# Substitutions in a minibinder against an ImmA/IrrE family metallo-endopeptidase

The target was an ImmA/IrrE family metallo-endopeptidase from Micrococcales.

Target sequence: MLVKDAARIAAENALAEHWNGKFPVDPVAIAEGFDITVWLDALDDDISGAIVADGEKVQIFLAEDEPFERQTFTCAHEIGHYLERTAARDDDYSFKDTRSPHGYDLHEFYADEFAGNLLMPAEKFVELYEQGMSTSLLADFFGVSRPAVRKRVERLRNDGRLG

Starting binder sequence: MISRSRPPSIYLDLPRDRRGRPRWIYVAYDGERWTVENSDGEEVRREDLDDANLSPSLIDLIERLFRRL

A model of the two together, with the target as the first chain:
Amino acid sequence: MLVKDAARIAAENALAEHWNGKFPVDPVAIAEGFDITVWLDALDDDISGAIVADGEKVQIFLAEDEPFERQTFTCAHEIGHYLERTAARDDDYSFKDTRSPHGYDLHEFYADEFAGNLLMPAEKFVELYEQGMSTSLLADFFGVSRPAVRKRVERLRNDGRLG
Amino acid sequence: MISRSRPPSIYLDLPRDRRGRPRWIYVAYDGERWTVENSDGEEVRREDLDDANLSPSLIDLIERLFRRL
């Protein structure tokens, strides 16, 4: 199974289980559905977010001084890390296990693909895009940045979901 | 008495670099040694976090986050 398909399926399952059906998607509410507590914290300037875990407790921290759209995407990204780790079934799972010597980071790729699919579900995105919504209107509708929308268009075209 | 089955760990997401590459720091503590790894493939293991090539502000943050567990 391709990493992008695993991330998409995980996002679709998370929405099926924990999403209230309203747009924009609220990743904090979804995290709480997994018993993950989400905090805002004065992280230093170089850190957008953190996931902190032991065998019993998982917490997400978001940088309190970042824009809302950034916090939203970071929260979804950290849920992706959580779900990837849980699916591994390895008690000794480590985030370092799949590093690429080429600078290609499969864990970061999974988390970003998960976040895109969670916040911008393909069926709704395609519907609005084909109705002619601008990048700015799509960003407002989904609660994400314009670059995130442009990336989503590119991904959906590569998947054959957009013309 | 509750027994912990997995040692505590933190994954810190940093902003991407100018080339769009991911940046992160991973930290785990096994009860004796800190393991610190980063997105550049560097890894150190130390008994004291002060010896792990981290800035003082990162050390303070890591210790504060570990106290949340």

Nothing was measured experimentally; all structures and binding effects were computational predictions.

Round 1. Ile10Asn put a polar amide in the binder's first strand, where isoleucine had rested against target Val52. Our calculations indicated that it strongly disfavored complex formation, and the starting design remained the running best. The variant could not be placed reliably on the target, so its contacts were unknown. Asparagine was probably a poor partner for valine, since burying an amide costs hydrogen bonds to water that a hydrocarbon cannot replace.

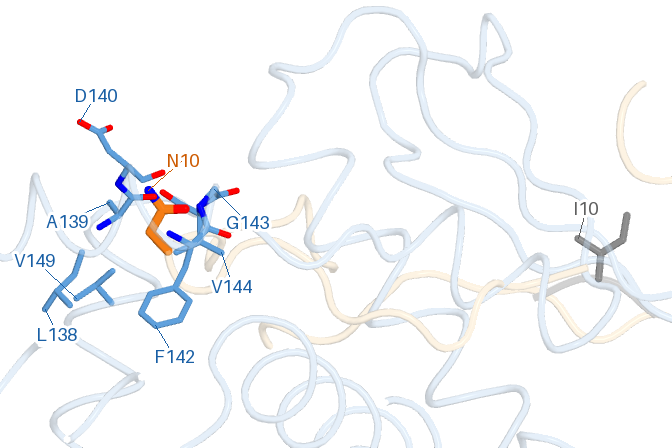
Ile10Asn laid onto the earlier design's pose, with the old side chain gray, the new one orange and target residues, including Leu138, Phe142 and Val144, blue. Throughout, dashed lines are the polar contacts of just the one model drawn; only those that persist from model to model count as bonds in the text.

Round 2. Glu43Lys reversed the charge of a binder loop residue that had formed a salt bridge with target Lys96. My read on the prediction was that it probably made no real difference to affinity, and it was not kept. Lys43 found no lasting partner, which suggested that the bridge had contributed little, as is common for charge pairs exposed to water.

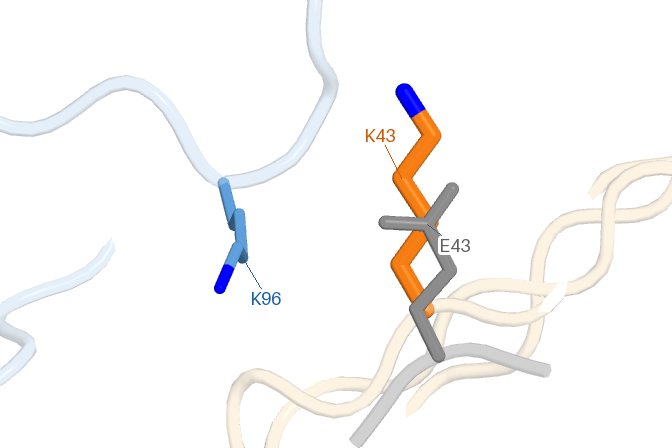
Glu43Lys, shown with target Lys96.

Round 3. Ser9Trp enlarged a first-strand residue whose only contact had been a backbone hydrogen bond with target Ala53. Predicted affinity turned out higher, and this variant became the running best. Trp9 preserved that bond and laid its side chain against target Ile51, Ala53, Arg85 and Phe95. The broad indole ring probably helped by covering nonpolar surface beyond the reach of serine, although contacts also shifted at binder Tyr11, Asp13 and Trp24.

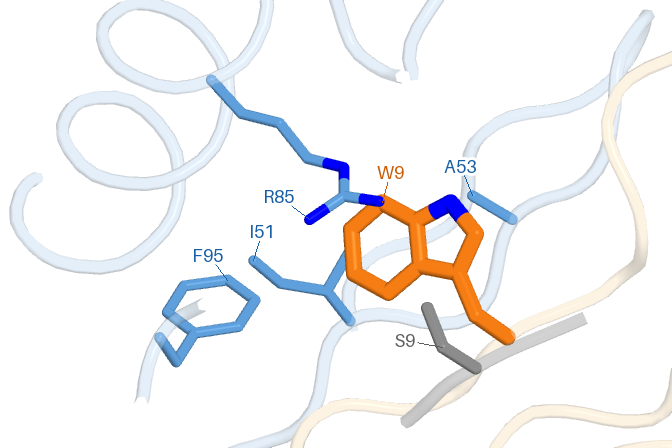
Ser9Trp, shown with target Ile51, Ala53, Arg85 and Phe95.

Round 4. Glu37Trp replaced an acid in the binder's third strand that had hydrogen-bonded to target Ser94. For this variant, the computed strength of binding shrank, so Glu37 stayed. Trp37 leaned on target Lys96 and made no bond to Ser94, while binder Trp24 lost its own contact with Lys96. The bulky ring may have displaced useful packing, and removing a negative charge near the lysine may have added to the cost.

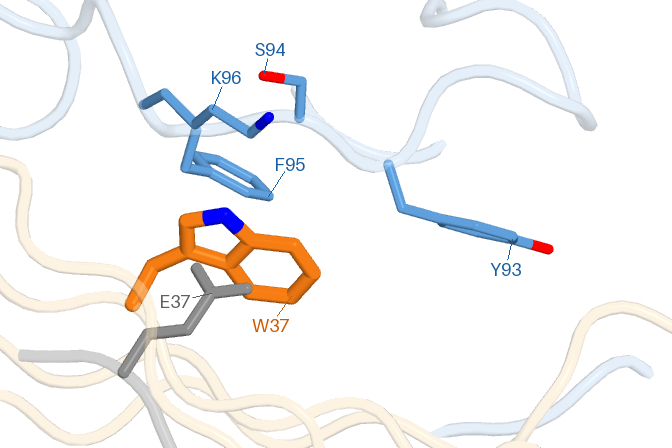
Glu37Trp, shown with target Tyr93, Ser94, Phe95 and Lys96.

Round 5. Arg4Lys exchanged basic residues in the binder's N-terminal loop, where arginine had no persistent contact with the target. Introduced into the binder, it gave a predicted affinity that was essentially conserved, and the running best stood. Lys4 was equally unengaged, so keeping the charge presumably left little for the target to sense.

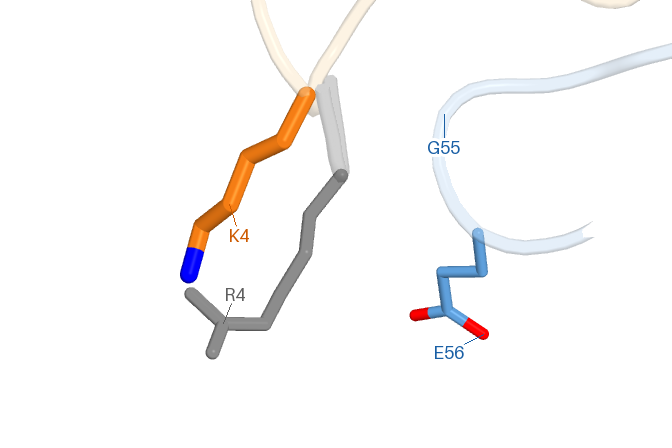
Arg4Lys, shown with target Gly55 and Glu56.

Round 6. Tyr11Arg altered a first-strand residue that had paired its backbone with target Ile51, packed against Ile51, His81 and Phe95, and hydrogen-bonded to His81 and Glu108. With this substitution, affinity was expected to stay roughly put, and Tyr11 was retained. Arg11 held on to target Ile51 and His81, gave up Phe95 and formed a salt bridge with Glu108. The new charge pair plausibly made up for the lost aromatic packing.

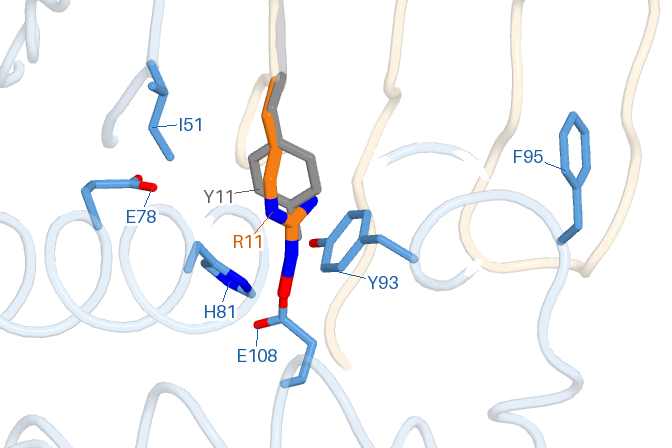
Tyr11Arg, shown with target residues including Ile51, His81, Phe95 and Glu108.

Round 7. Glu37Asp shortened the third-strand acid that had reached target Ser94. Our calculations indicated that it was about neutral toward complex formation, and it was not carried forward. Asp37 made no stable contact, and binder Trp24 again let go of target Lys96. Because both losses were tolerated here, the penalty in round 4 more likely came from tryptophan's bulk or from the missing negative charge.

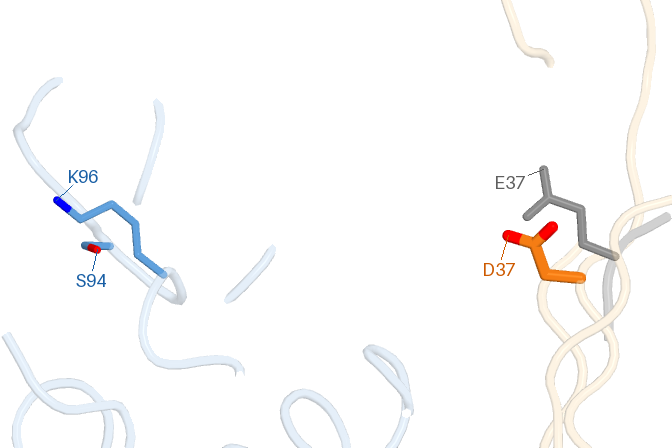
Glu37Asp, shown with target Ser94 and Lys96.

Round 8. Arg64Met removed a charge from the binder's helix, where arginine had formed a salt bridge with target Asp41. I read the computed result as a probable loss in affinity, and Arg64 stayed. Met64 did not settle against the target. Methionine is long and flexible but offers a carboxylate no charged partner, so this bridge appeared to matter more than the one removed in round 2.

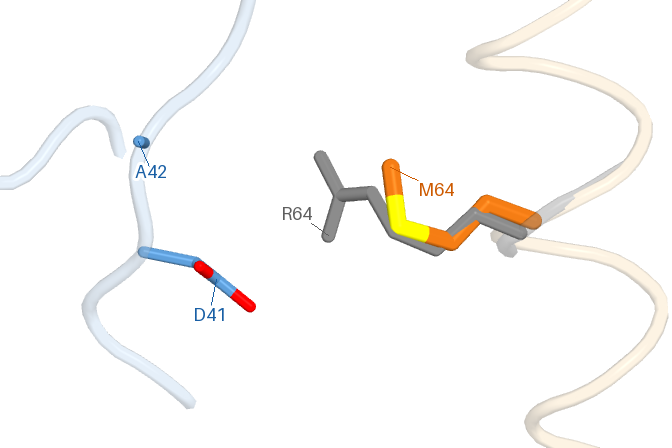
Arg64Met, shown with target Asp41 and Ala42.

Round 9. Arg64Tyr replaced the same partner of target Asp41 with an aromatic ring bearing a hydroxyl. Modelled affinity turned out lower than that of the running best, which was retained. Tyr64 both touched Asp41 and hydrogen-bonded to it. Taken with the methionine result, this suggested that contact alone was insufficient and that the aspartate was best met by a positive charge.

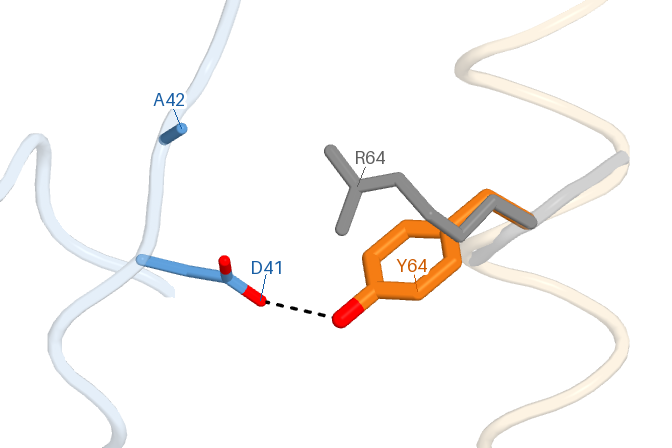
Arg64Tyr, shown with target Asp41 and Ala42.

Round 10. Trp9His put a smaller, more polar ring where the binder's indole had covered target Ile51, Ala53, Arg85 and Phe95. For this variant, the predicted strength of binding fell, and Trp9 was kept. His9 maintained the backbone pairing and packing with Ala53 and added a hydrogen bond to that residue's backbone, but it lost the other partners. The added bond apparently could not repay the loss of covered surface.

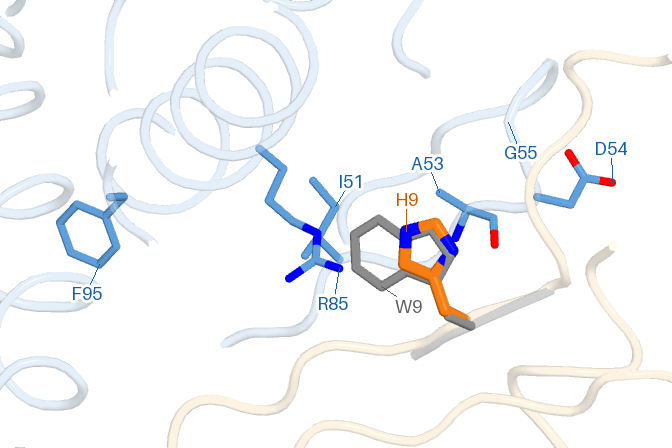
Trp9His, shown with target residues including Ile51, Ala53, Arg85 and Phe95.

Round 11. Met1Lys placed a charged side chain at the binder's N-terminus, where methionine had only grazed target Thr86. Once introduced, it gave a computed affinity that was compromised, and it was set aside. Lys1 had no regular partner; elsewhere, binder Glu43 lost its bridge to target Lys96 and binder Asp13 gained a hydrogen bond to target His77. These contacts did not explain the result.

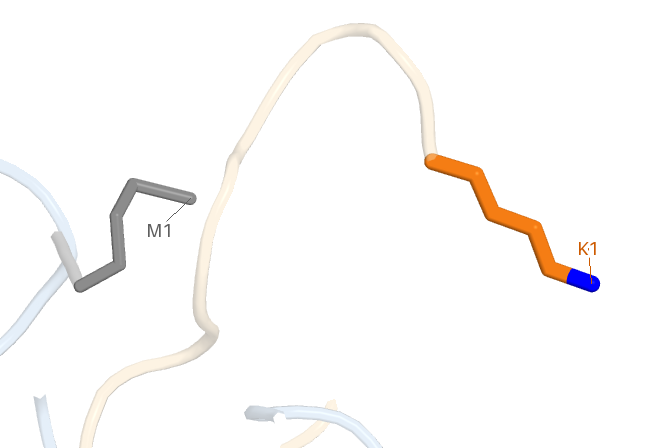
Met1Lys, with the old binder laid onto the new pose and no target residue near enough to draw.

Round 12. Pro8Ala changed a residue at the start of the binder's first strand that had lain against target Asp54. With this substitution, affinity was expected to increase, and the variant, carrying both Ala8 and Trp9, became the running best. Ala8 still touched Asp54, while in the preceding loop binder Arg4 formed a salt bridge with Asp54 and binder Arg6 settled against target Asp54 and Glu56, away from the like charge of target Arg85. Binder Tyr11 lost some contact with target Ile51 and His81. Removing proline's backbone constraint probably let the basic loop reach this acidic patch.

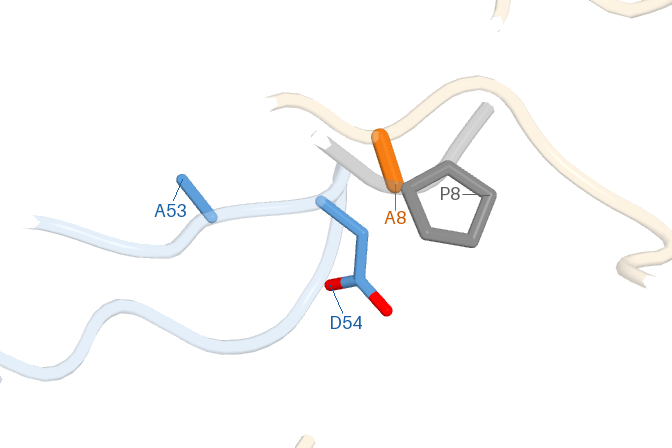
Pro8Ala, shown with target Ala53 and Asp54.

Round 13. Arg45Thr put a short, neutral side chain in the binder's fourth strand, where arginine had no sustained target contact in the running best. Our calculations indicated that it disfavored complex formation, so Arg45 remained. Thr45 was also out of contact. Binder Arg6 gained a bridge to target Asp54 and binder Arg68 lost a backbone hydrogen bond to target Lys57, but these distant shifts offered no clear explanation.

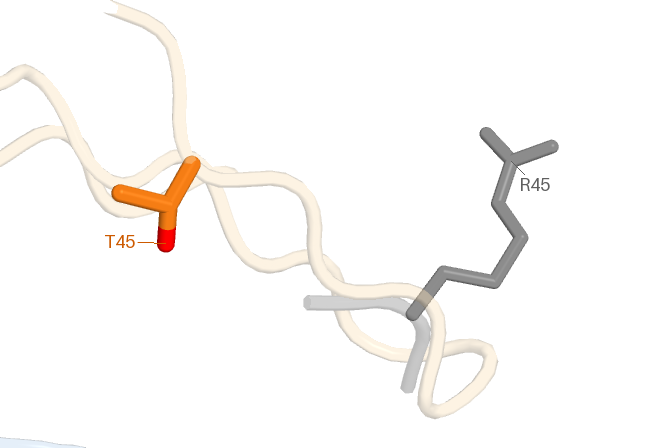
Arg45Thr, with the old binder laid onto the new pose and no target residue within drawing range.

Round 14. Tyr11His returned to the first-strand tyrosine, which by then paired with the backbone of target Ile51, rested on His81 and Phe95, and hydrogen-bonded to Glu108. My read on the modelling was that affinity probably did not really differ, and Tyr11 stayed. His11 kept the backbone pairing and His81 packing, lost Phe95, and hydrogen-bonded to target His81, Arg85 and Glu108. As with arginine, polar contacts seemed able to stand in for some aromatic packing.

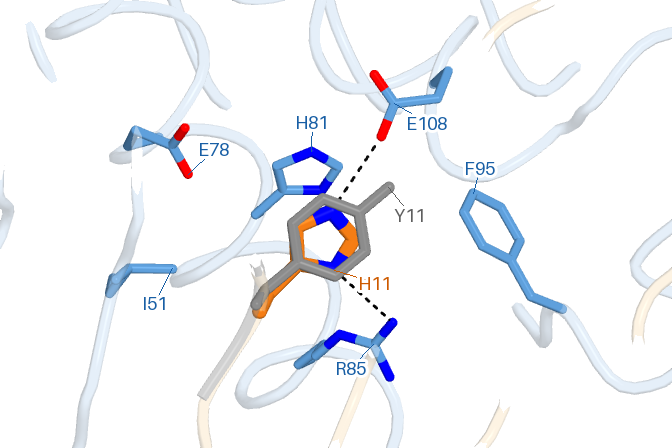
Tyr11His, shown with target residues including Ile51, His81, Arg85, Phe95 and Glu108.

Round 15. Trp9Ser restored the original serine in the Ala8 background, removing a ring that had spread over target Ile51, Ala53, Tyr82 and Arg85. Predicted affinity turned out lower, and the running best kept its tryptophan. Ser9 made only the backbone hydrogen bond with Ala53. In agreement with rounds 3 and 10, this implied that the large side chain added something that strand pairing alone could not supply.

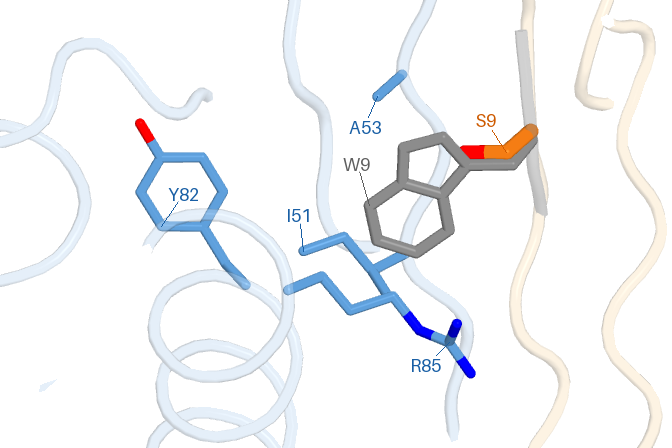
Trp9Ser, shown with target Ile51, Ala53, Tyr82 and Arg85.

Round 16. Ser57Arg lengthened a binder helix residue that had hydrogen-bonded to target Asp45. For this variant, the modelled strength of binding persisted at about the same level, and the substitution was not adopted. Arg57 instead lay against target Asp44 and formed a salt bridge with it. Exchanging one polar contact for another on this acidic loop was apparently an even trade.

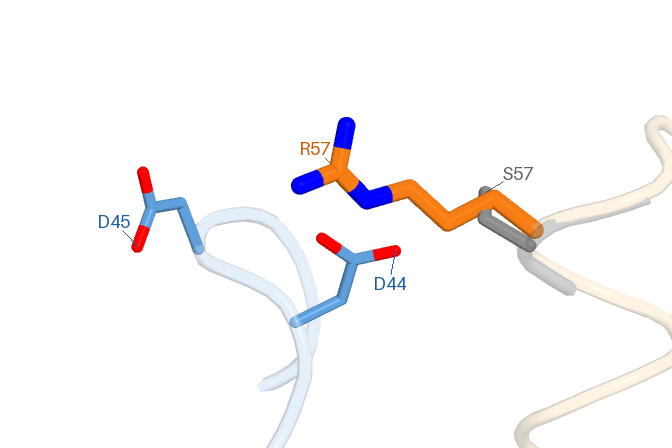
Ser57Arg, shown with target Asp44 and Asp45.

Round 17. Leu69Met changed the binder's C-terminal residue, which had nestled against target Val52, Ala53, Asp54 and Lys57. Introduced into the binder, it left predicted affinity largely conserved, and Leu69 was retained. Met69 kept those neighbors and also reached target Gln59. The two similarly sized hydrophobic side chains probably filled the site about equally well.

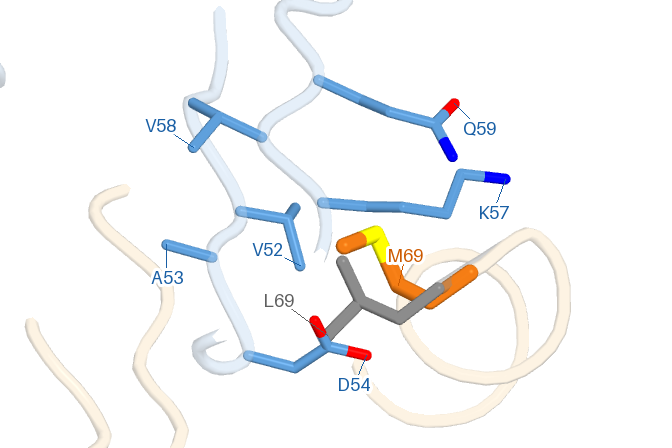
Leu69Met, shown with target residues including Val52, Ala53, Asp54, Lys57 and Gln59.

The best design overall was the one from round 12, which differed from the start by Pro8Ala and Ser9Trp. It was predicted to bind far better than the starting design, and its interface was modelled with confidence.

Final binder sequence: MISRSRPAWIYLDLPRDRRGRPRWIYVAYDGERWTVENSDGEEVRREDLDDANLSPSLIDLIERLFRRL

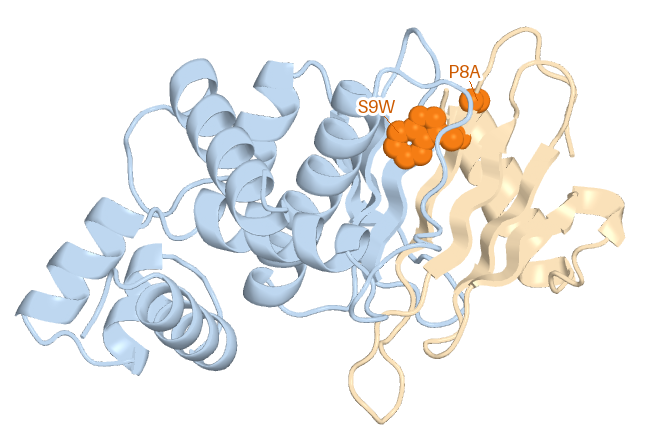
The whole final complex, with the target pale blue, the binder pale orange and the side chains changed by Pro8Ala and Ser9Trp as orange spheres.

The predictions favored a binder whose first strand paired, through the backbones of residues 9, 11 and 13, with the target strand from Ser48 to Ala53. On that framework they preferred a large aromatic ring at binder position 9, covering target Ile51, Ala53, Tyr82 and Arg85, and a hydrophobic side chain at position 10 against target Val52. Position 11 accepted tyrosine, arginine or histidine, each of which engaged target His81 and Glu108. Alanine was preferred to proline at position 8, probably because it let the binder's basic loop approach target Asp54 and Glu56.

Beyond that strand, the predictions favored a positive charge at binder position 64, opposite target Asp41. Either acid served at position 37 and either leucine or methionine at 69, while the polar exchanges at 4, 43 and 57 mattered little. The substitution most clearly to avoid was a polar amide at position 10. Also disfavored were smaller side chains at 9, neutral ones at 64, tryptophan at 37 and, for reasons the contacts did not reveal, lysine at 1 and threonine at 45.